# Mutating a minibinder against adenosylcobinamide kinase

Target, adenosylcobinamide kinase from Eubacteriales: MRVFISGGAKNGKSGYAQRLAVVLAQGGKHYYVATMIPTDEEDRERIRRHVADRAGMGFETIECGTDILSCFDRAEADGTFLLDSVTALLQNAMFPKEKGYALDWEAADKCAADLAEFANRVANAVIVSDYLYADGETYDPDTECYRACLAGIDRMLAAQCDTVIEFSVGQKIIHKGGLPE

Starting minibinder, 73 residues: SINDELMDFLESMSTDELKKALPILEPKFEKAKKALEAVKDSDDEDLKMRKKLRRWFLHIAAFFVKVILYLRQ

Co-folded model of the target and the binder:
């Protein structure tokens, strides 16, 4: 079963995604694919908190900030994957540190193609997108490009997955499919 | 949203139409990138913004076509 979960940050989505991945694993191998690349102490503290939050849940952590298909070098495709998150993976690809965080147009295309292939290969997965806030503010053009690319990828992954869940204002909305039982 | 409307329009097109659109969009995107580079040092901020917006529109259109084609393969 493949599940796509979207919603705003800091709404309980991460904890739900972790519990769902454990349920899908049914006592088998389950991987936490950590896509965040820390850039400052705040990011490192977030990583430490996420590690503490999932302690004792039996995840193997795979650090994969870029090139999502490389996660299969360290994981069995018939296991269960928690991809956390598409948002960070795309950000890392489109604004690479080695290019001074300058927008890399071709990296977005590769990221989308690789995510399509990832979703096709996995037997069981929870794929998380932390995207989105609409607040009426004007963003710079590079940020608007990123938001458009993320929207396209989110739509693609929602079409590929069996179940689609949105977290909105403390509520879960199932747009497609059902939960495992 | 404008992104959802563009995506809905592109999804209404046949696979053959999308495959024909991509070789039209990609050269226009490369041309738009070069046009923006040619004015990067201009004092005319409106000109630079117009070139940026054209580049981004062409990139997003081509990107959405690729995403749809990945789903239809």
């Amino acid at each position: 079963m493949r599940v796509f979960i979207s919603g705003g940050a800091k709404n309980g989505k991460s904890g739900y995604a972790q519990r769902l991945a454990v349920v899908l694993a049914q006592g088998g191998k389950h991987y936490y694919v950590a896509t965040m690349i820390p850039t400052d102490e705040e990011d490192r503290e977030r990583i430490r908190r996420h590690v503490a939050d999932r302690a004792g849940m039996g995840f193997e952590t795979i650090e994969c900030g870029t090139d999502i298909l490389s996660c299969f070098d360290r994981a069995e495709a018939d296991g269960t994957f928690l991809l956390d998150s598409v948002t960070a993976l795309l950000q890392n690809a489109m604004f690479p540190k080695e290019k001074g965080y300058a927008l890399d147009w071709e990296a977005a295309d590769k990221c989308a193609a690789d995510l399509a292939e990832f979703a096709n290969r996995v037997a069981n997965a929870v794929i998380v997108s932390d995207y989105l806030y609409a607040d009426g503010e004007t963003y710079d053009p590079d940020t608007e490009c990123y938001r458009a690319c993320l929207a396209g990828i989110d739509r693609m992954l929602a079409a590929q997955c069996d179940t689609v869940i949105e977290f909105s204002v403390g509520q879960k909305i199932i747009h497609k499919g059902g939960l495992p039982e | 949203s404008i992104n959802d409307e563009l995506m809905d329009f592109l999804e209404s097109m046949s696979t053959d139409e999308l495959k024909k659109a991509l070789p039209i969009l990609e050269p226009k995107f490369e041309k738009a990138k070069k046009a923006l580079e040619a004015v990067k040092d201009s004092d005319d901020e409106d000109l630079k913004m117009r070139k940026k917006l054209r580049r981004w529109f062409l990139h997003i259109a081509a990107f959405f076509v690729k995403v749809i084609l990945y789903l239809r393969q």

The target site was a mostly helical surface. Small side chains such as Ala112, Cys145, Ala148 and Cys149 lay alongside the bulkier Trp105 and Met156, with charges at Glu106, Asp109, Asp142 and Arg155. The binder met it mainly through helix 3. Below, residues numbered above 100 are the target's, and all others are the binder's.

Every structure and effect reported here was computed, not measured. Each design was built on, and compared with, the best one so far, the incumbent.

## 1. K19E

The K19E variant's predicted engagement with the target remained steady. Neither lysine nor glutamate at this helix 2 position held a lasting contact with the target, which probably made the charge reversal harmless. The starting design stayed the incumbent.

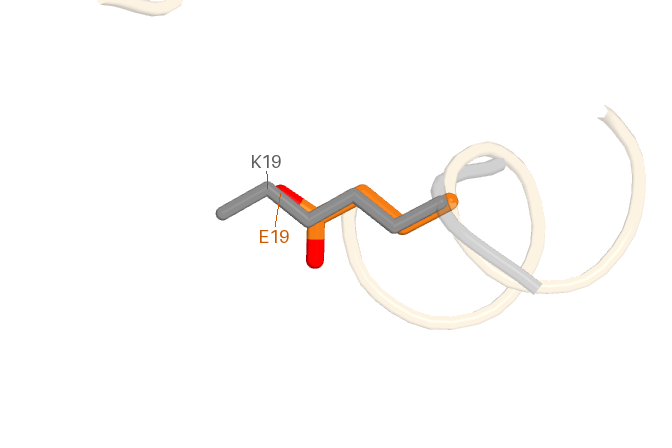
K19E, with no target residue near enough to draw; close-ups show old side chains in gray, new ones in orange and target residues in blue. Here and below, any dashes link polar atoms that lie close in one sampled model; the description keeps to bonds found in a majority of the models.

## 2. K33S and V67Q

This variant showed poorer predicted binding and was dropped. Lys33 on helix 2 had made no steady contact, whereas Val67 on helix 3 had rested against Met156. The variant could not be placed confidently. A polar amide beside methionine is the likelier culprit, though the mutations were not separated.

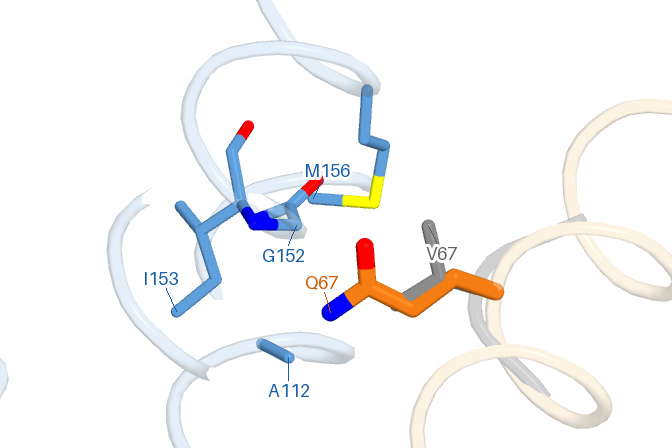
V67Q with target Ala112, Gly152, Ile153 and Met156.

## 3. V67A

Carrying V67A, the binder was expected to attach less firmly, so valine stayed. No reliable pose emerged, but alanine is presumably too short to replace valine's packing against Met156.

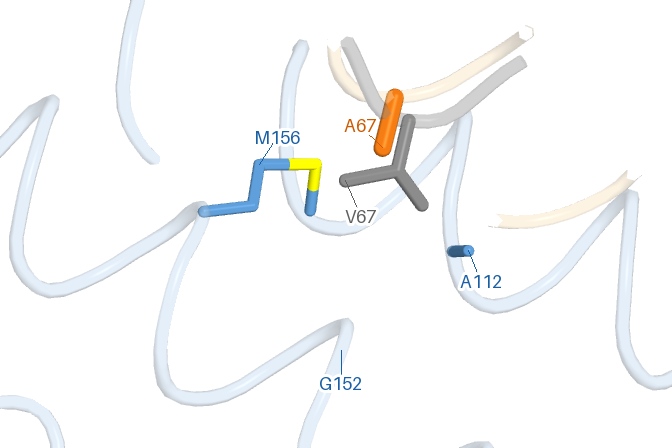
V67A with target Ala112, Gly152 and Met156.

## 4. M7V

With M7V, modelled engagement faded, and the incumbent stood. Met7 on helix 1 had lain against Arg155. A short, branched valine may not reach that far, although the variant's placement was too uncertain to tell.

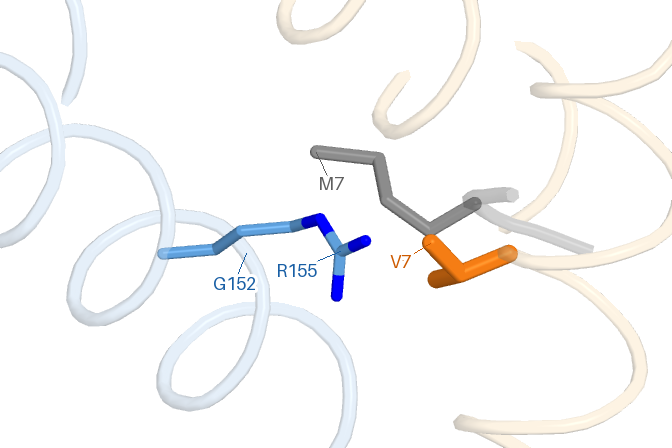
M7V with target Gly152 and Arg155.

## 5. W56V

The W56V variant showed far better predicted binding and became the incumbent. On helix 3, Trp56 had touched only Cys145, while Val56 reached Trp105, Pro141 and Cys145. When a smaller residue gains neighbours, a reasonable inference is that the larger one was holding the surfaces apart.

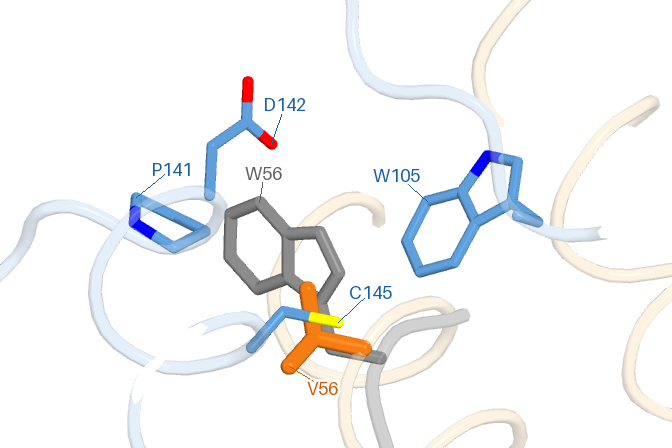
W56V with target Trp105, Pro141, Asp142 and Cys145.

## 6. L71A

Carrying L71A, the binder was predicted to attach more firmly, and the mutation was kept. Leu71, near the end of helix 3, had contacted Met156, Ala159 and Gln160. Alanine retained only Met156, but Val67 now also met Gly152. Trimming the side chain may have let the helix settle closer.

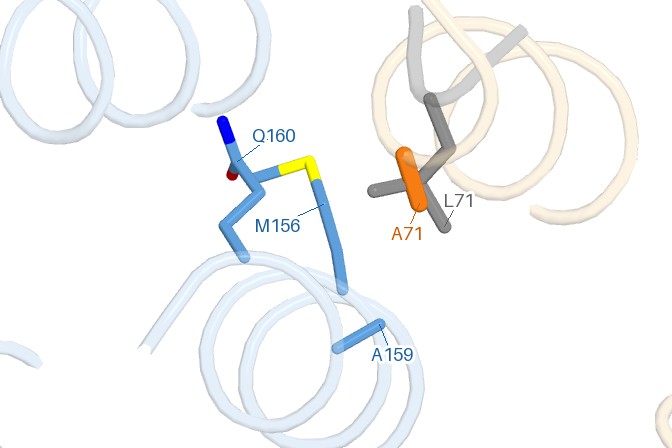
L71A with target Met156, Ala159 and Gln160.

## 7. F64W and V67G

Computed engagement weakened with this helix 3 pair, which was discarded. Trp64 kept Phe64's packing on Ala148 and hydrogen-bonded to that residue's backbone, but lost Gly152. Gly67 also lost Gly152 and only grazed Met156, and contacts with Trp105 and Pro141 slipped elsewhere. Glycine removes packing and tends to destabilize helices, though the tryptophan may share the blame.

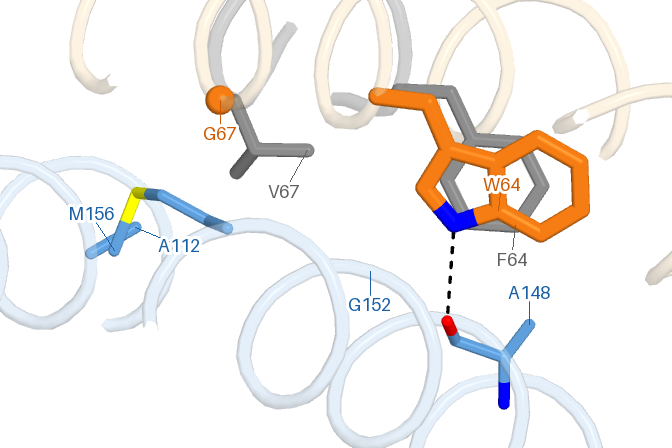
F64W and V67G with target Ala112, Ala148, Gly152 and Met156.

## 8. K52V and R55Y

This variant showed essentially unchanged predicted binding and was not adopted. On helix 3, Val52 touched Pro141 as lysine had, while Tyr55 gave up Arg55's contact with Trp105 and its salt bridge to Asp142. Those interactions apparently contributed little on balance.

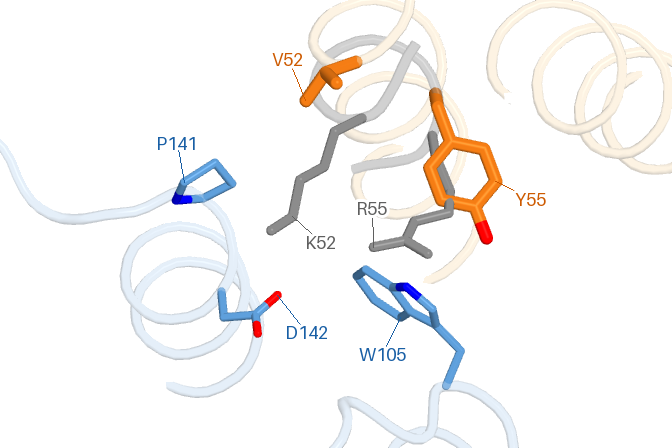
K52V and R55Y with target Trp105, Pro141 and Asp142.

## 9. V56M

With V56M, the binder was expected to hold about as firmly, so valine remained. Methionine met Pro141 and Cys145, just as valine did in the incumbent. A flexible hydrophobic chain seemed to fit where tryptophan's large, rigid ring had fitted poorly.

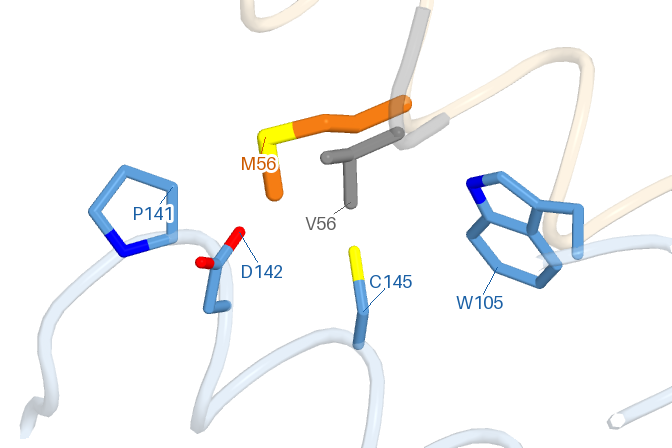
V56M with target Trp105, Pro141, Asp142 and Cys145.

## 10. M7Y and K66Q

Predicted engagement held steady, and neither mutation was kept. Tyr7 leaned on Arg155 as methionine had, while Gln66 on helix 3 lost lysine's salt bridge to Asp109. Elsewhere, Asp4 gained a bridge to Arg155 and Arg55 lost its bridge to Asp142. The mutations could have been neutral or could have cancelled out.

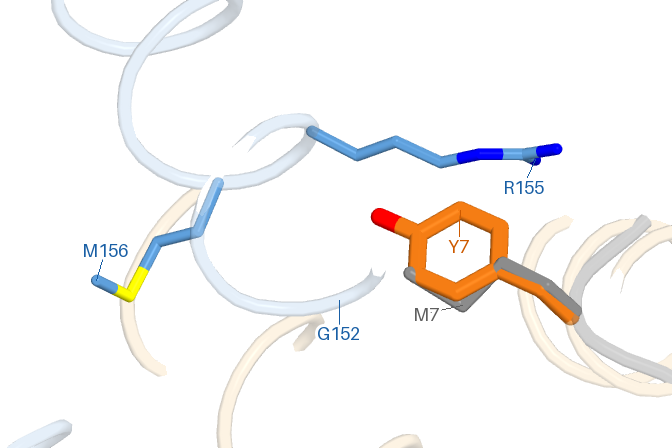
M7Y with target Gly152, Arg155 and Met156.

## 11. A71I

The A71I variant showed poorer modelled binding and was set aside. Isoleucine touched Ala159 as well as Met156, but Val67 lost its own contact with Met156. Bulk at position 71 appeared to come at the expense of packing one helical turn away.

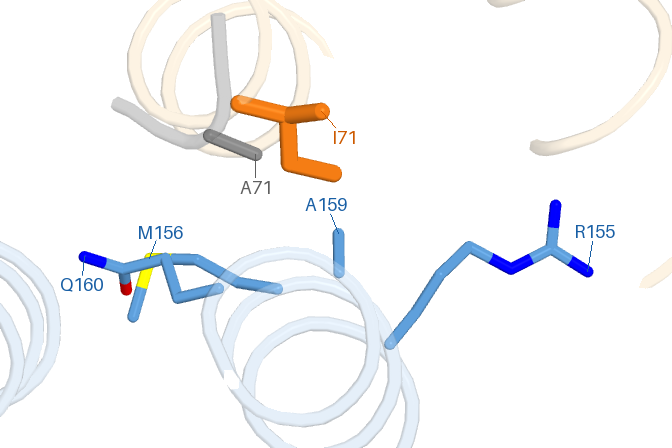
A71I with target Arg155, Met156, Ala159 and Gln160.

## 12. N3H and A71L

Carrying both mutations, the binder was predicted to attach far less firmly, and the incumbent stood. His3 on helix 1 packed against Ala148, which asparagine had only brushed. Leu71 regained Ala159 and Gln160, while Val67 lost Gly152 and Tyr70 lost Ala116. That fits a preference for a small residue at 71, though His3 may have added to the drop.

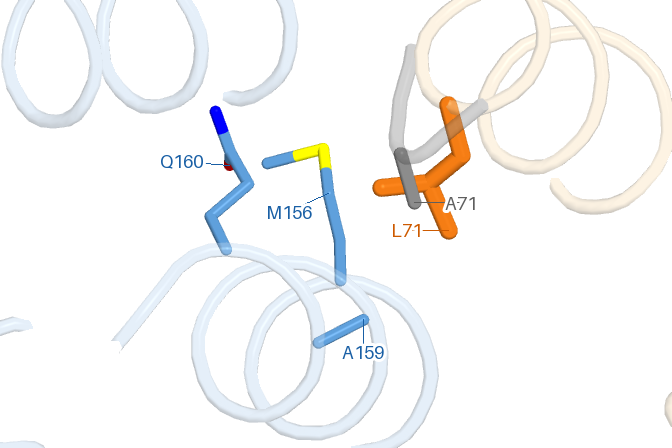
A71L with target Met156, Ala159 and Gln160.

## 13. M7F and R55A

Predicted engagement intensified greatly, making this design the incumbent. Phe7 kept methionine's contact with Arg155 and added Gly152, where the lack of a side chain leaves room for a flat ring. Ala55 still touched Trp105 but gave up the Asp142 salt bridge. Elsewhere, Asp4 paired with Arg155 and Lys33 came against Trp105. Fuller coverage of Gly152 and less crowding at Trp105 are both plausible causes, but neither mutation was tested alone.

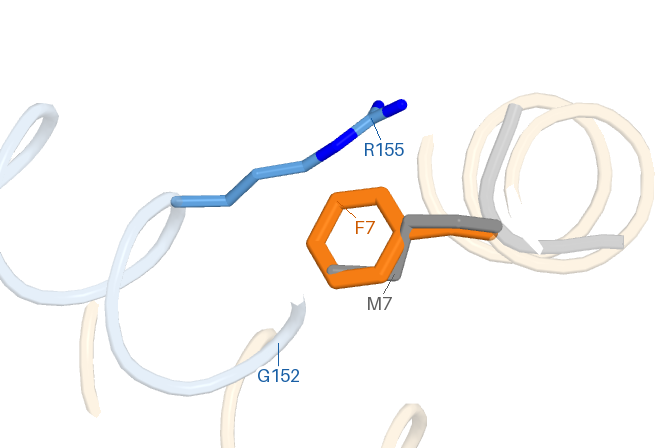
M7F with target Gly152 and Arg155.

## 14. F63P

The F63P variant showed far poorer predicted binding and was rejected. From the middle of helix 3, Phe63 had contacted Ala108, Asp109, Ala112, Cys149 and Ile153. The variant had no trustworthy pose. Proline would remove that aromatic packing and probably kink the helix too.

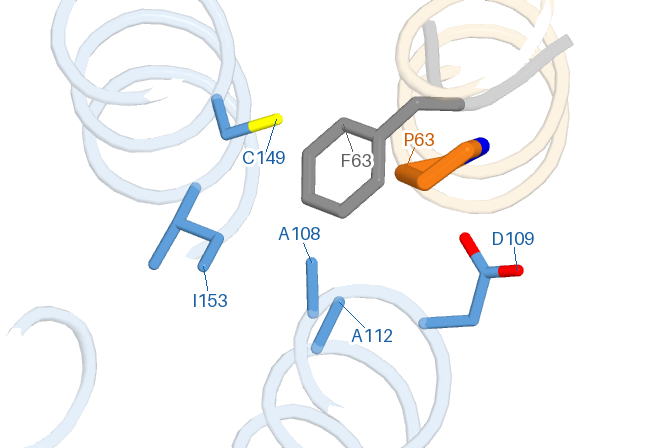
F63P laid onto the incumbent's pose, with target Ala108, Asp109, Ala112, Cys149 and Ile153.

## 15. K33N and K66R

With this pair, the binder was expected to attach with about equal firmness, leaving the incumbent in place. Asn33 only skimmed Trp105 and lost lysine's salt bridge to Glu106, but Glu30 also no longer sat near that like charge, perhaps compensating. Arg66 preserved the bridge to Asp109.

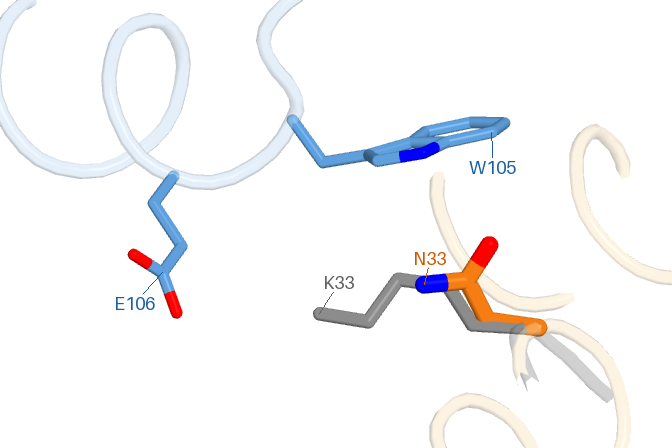
K33N with target Trp105 and Glu106.

## 16. F63D

Modelled engagement fell sharply with F63D, so phenylalanine stayed. The variant could not be positioned with confidence. Aspartate would bring a negative charge into a largely nonpolar patch beside Asp109. Since two very different replacements both did badly, the ring's packing probably mattered in itself.

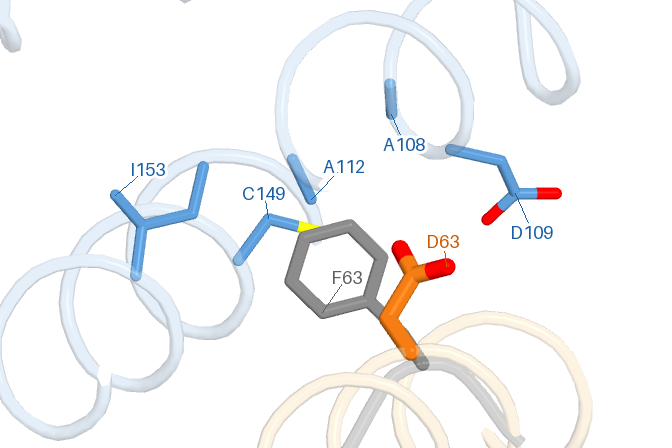
F63D laid onto the incumbent's pose, with target Ala108, Asp109, Ala112, Cys149 and Ile153.

## 17. H59Y

The H59Y variant showed about the same predicted binding and was not carried forward. On helix 3, tyrosine kept histidine's packing and backbone hydrogen bond with Trp105, and added Cys145, Cys149 and hydrogen bonding to Asp109. Meanwhile, Lys33 lost its Glu106 bridge and Ala55 left Trp105, which may have offset the gains.

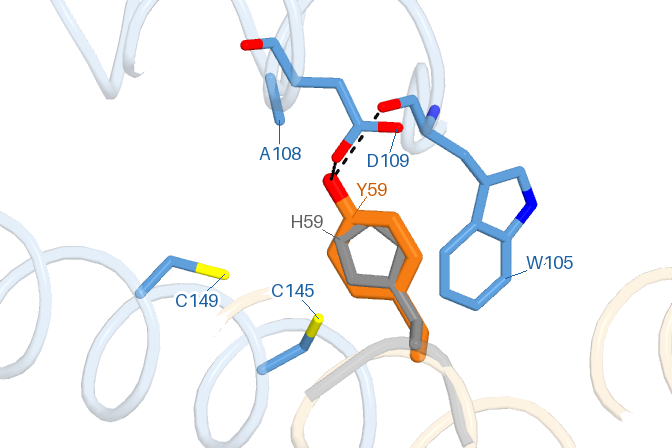
H59Y with target Trp105, Ala108, Asp109, Cys145 and Cys149.

## 18. V67T

Carrying V67T, the binder was predicted to hold about as firmly, and valine was retained. Threonine made the same contacts with Gly152 and Met156, and His59 gained a hydrogen bond to Asp109. Threonine has nearly valine's outline, suggesting that shape mattered more here than strict hydrophobicity.

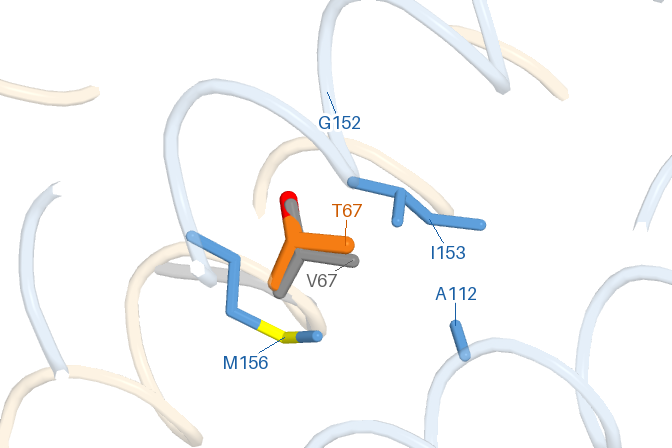
V67T with target Ala112, Gly152, Ile153 and Met156.

## What this target wants from a binder

Design 13 was the best overall, carrying M7F, R55A, W56V and L71A. Its interface was confidently modelled, and its predicted binding was far better than the start's.

Final sequence: SINDELFDFLESMSTDELKKALPILEPKFEKAKKALEAVKDSDDEDLKMRKKLRAVFLHIAAFFVKVILYARQ

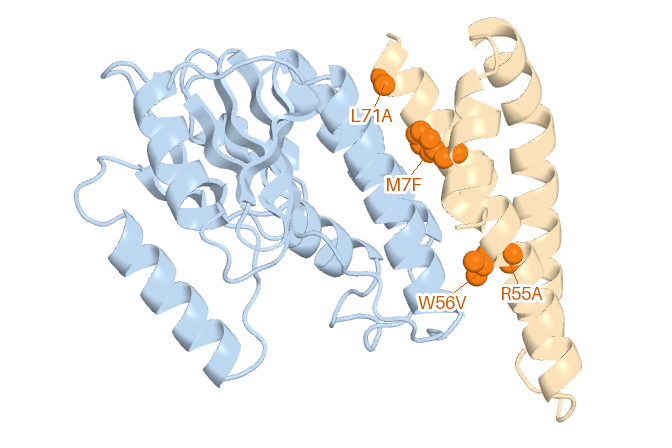
The final complex, with the target in pale blue, the binder in pale orange and side chains that differ from the start as orange spheres.

The predictions favored a helix 3 lying close against the target, with Phe63 as its aromatic anchor. Around it they preferred valine or methionine at 56, a valine-shaped residue at 67 and a small alanine at 71. Ile60, Phe64 and Tyr70 completed that face, though none was tested alone.

On helix 1, the favored design set Phe7 against Gly152 and Arg155, with Asp4 and Asp8 pairing with the arginine. That gain was seen only together with Ala55. Salt bridges from positions 33, 55 and 66 looked dispensable in the combinations tried, and extra contacts at 59 brought no net benefit.

The predictions argue against tryptophan at 56, leucine or isoleucine at 71, proline or aspartate at 63, valine at 7, and alanine at 67, where glycine and glutamine are also suspect.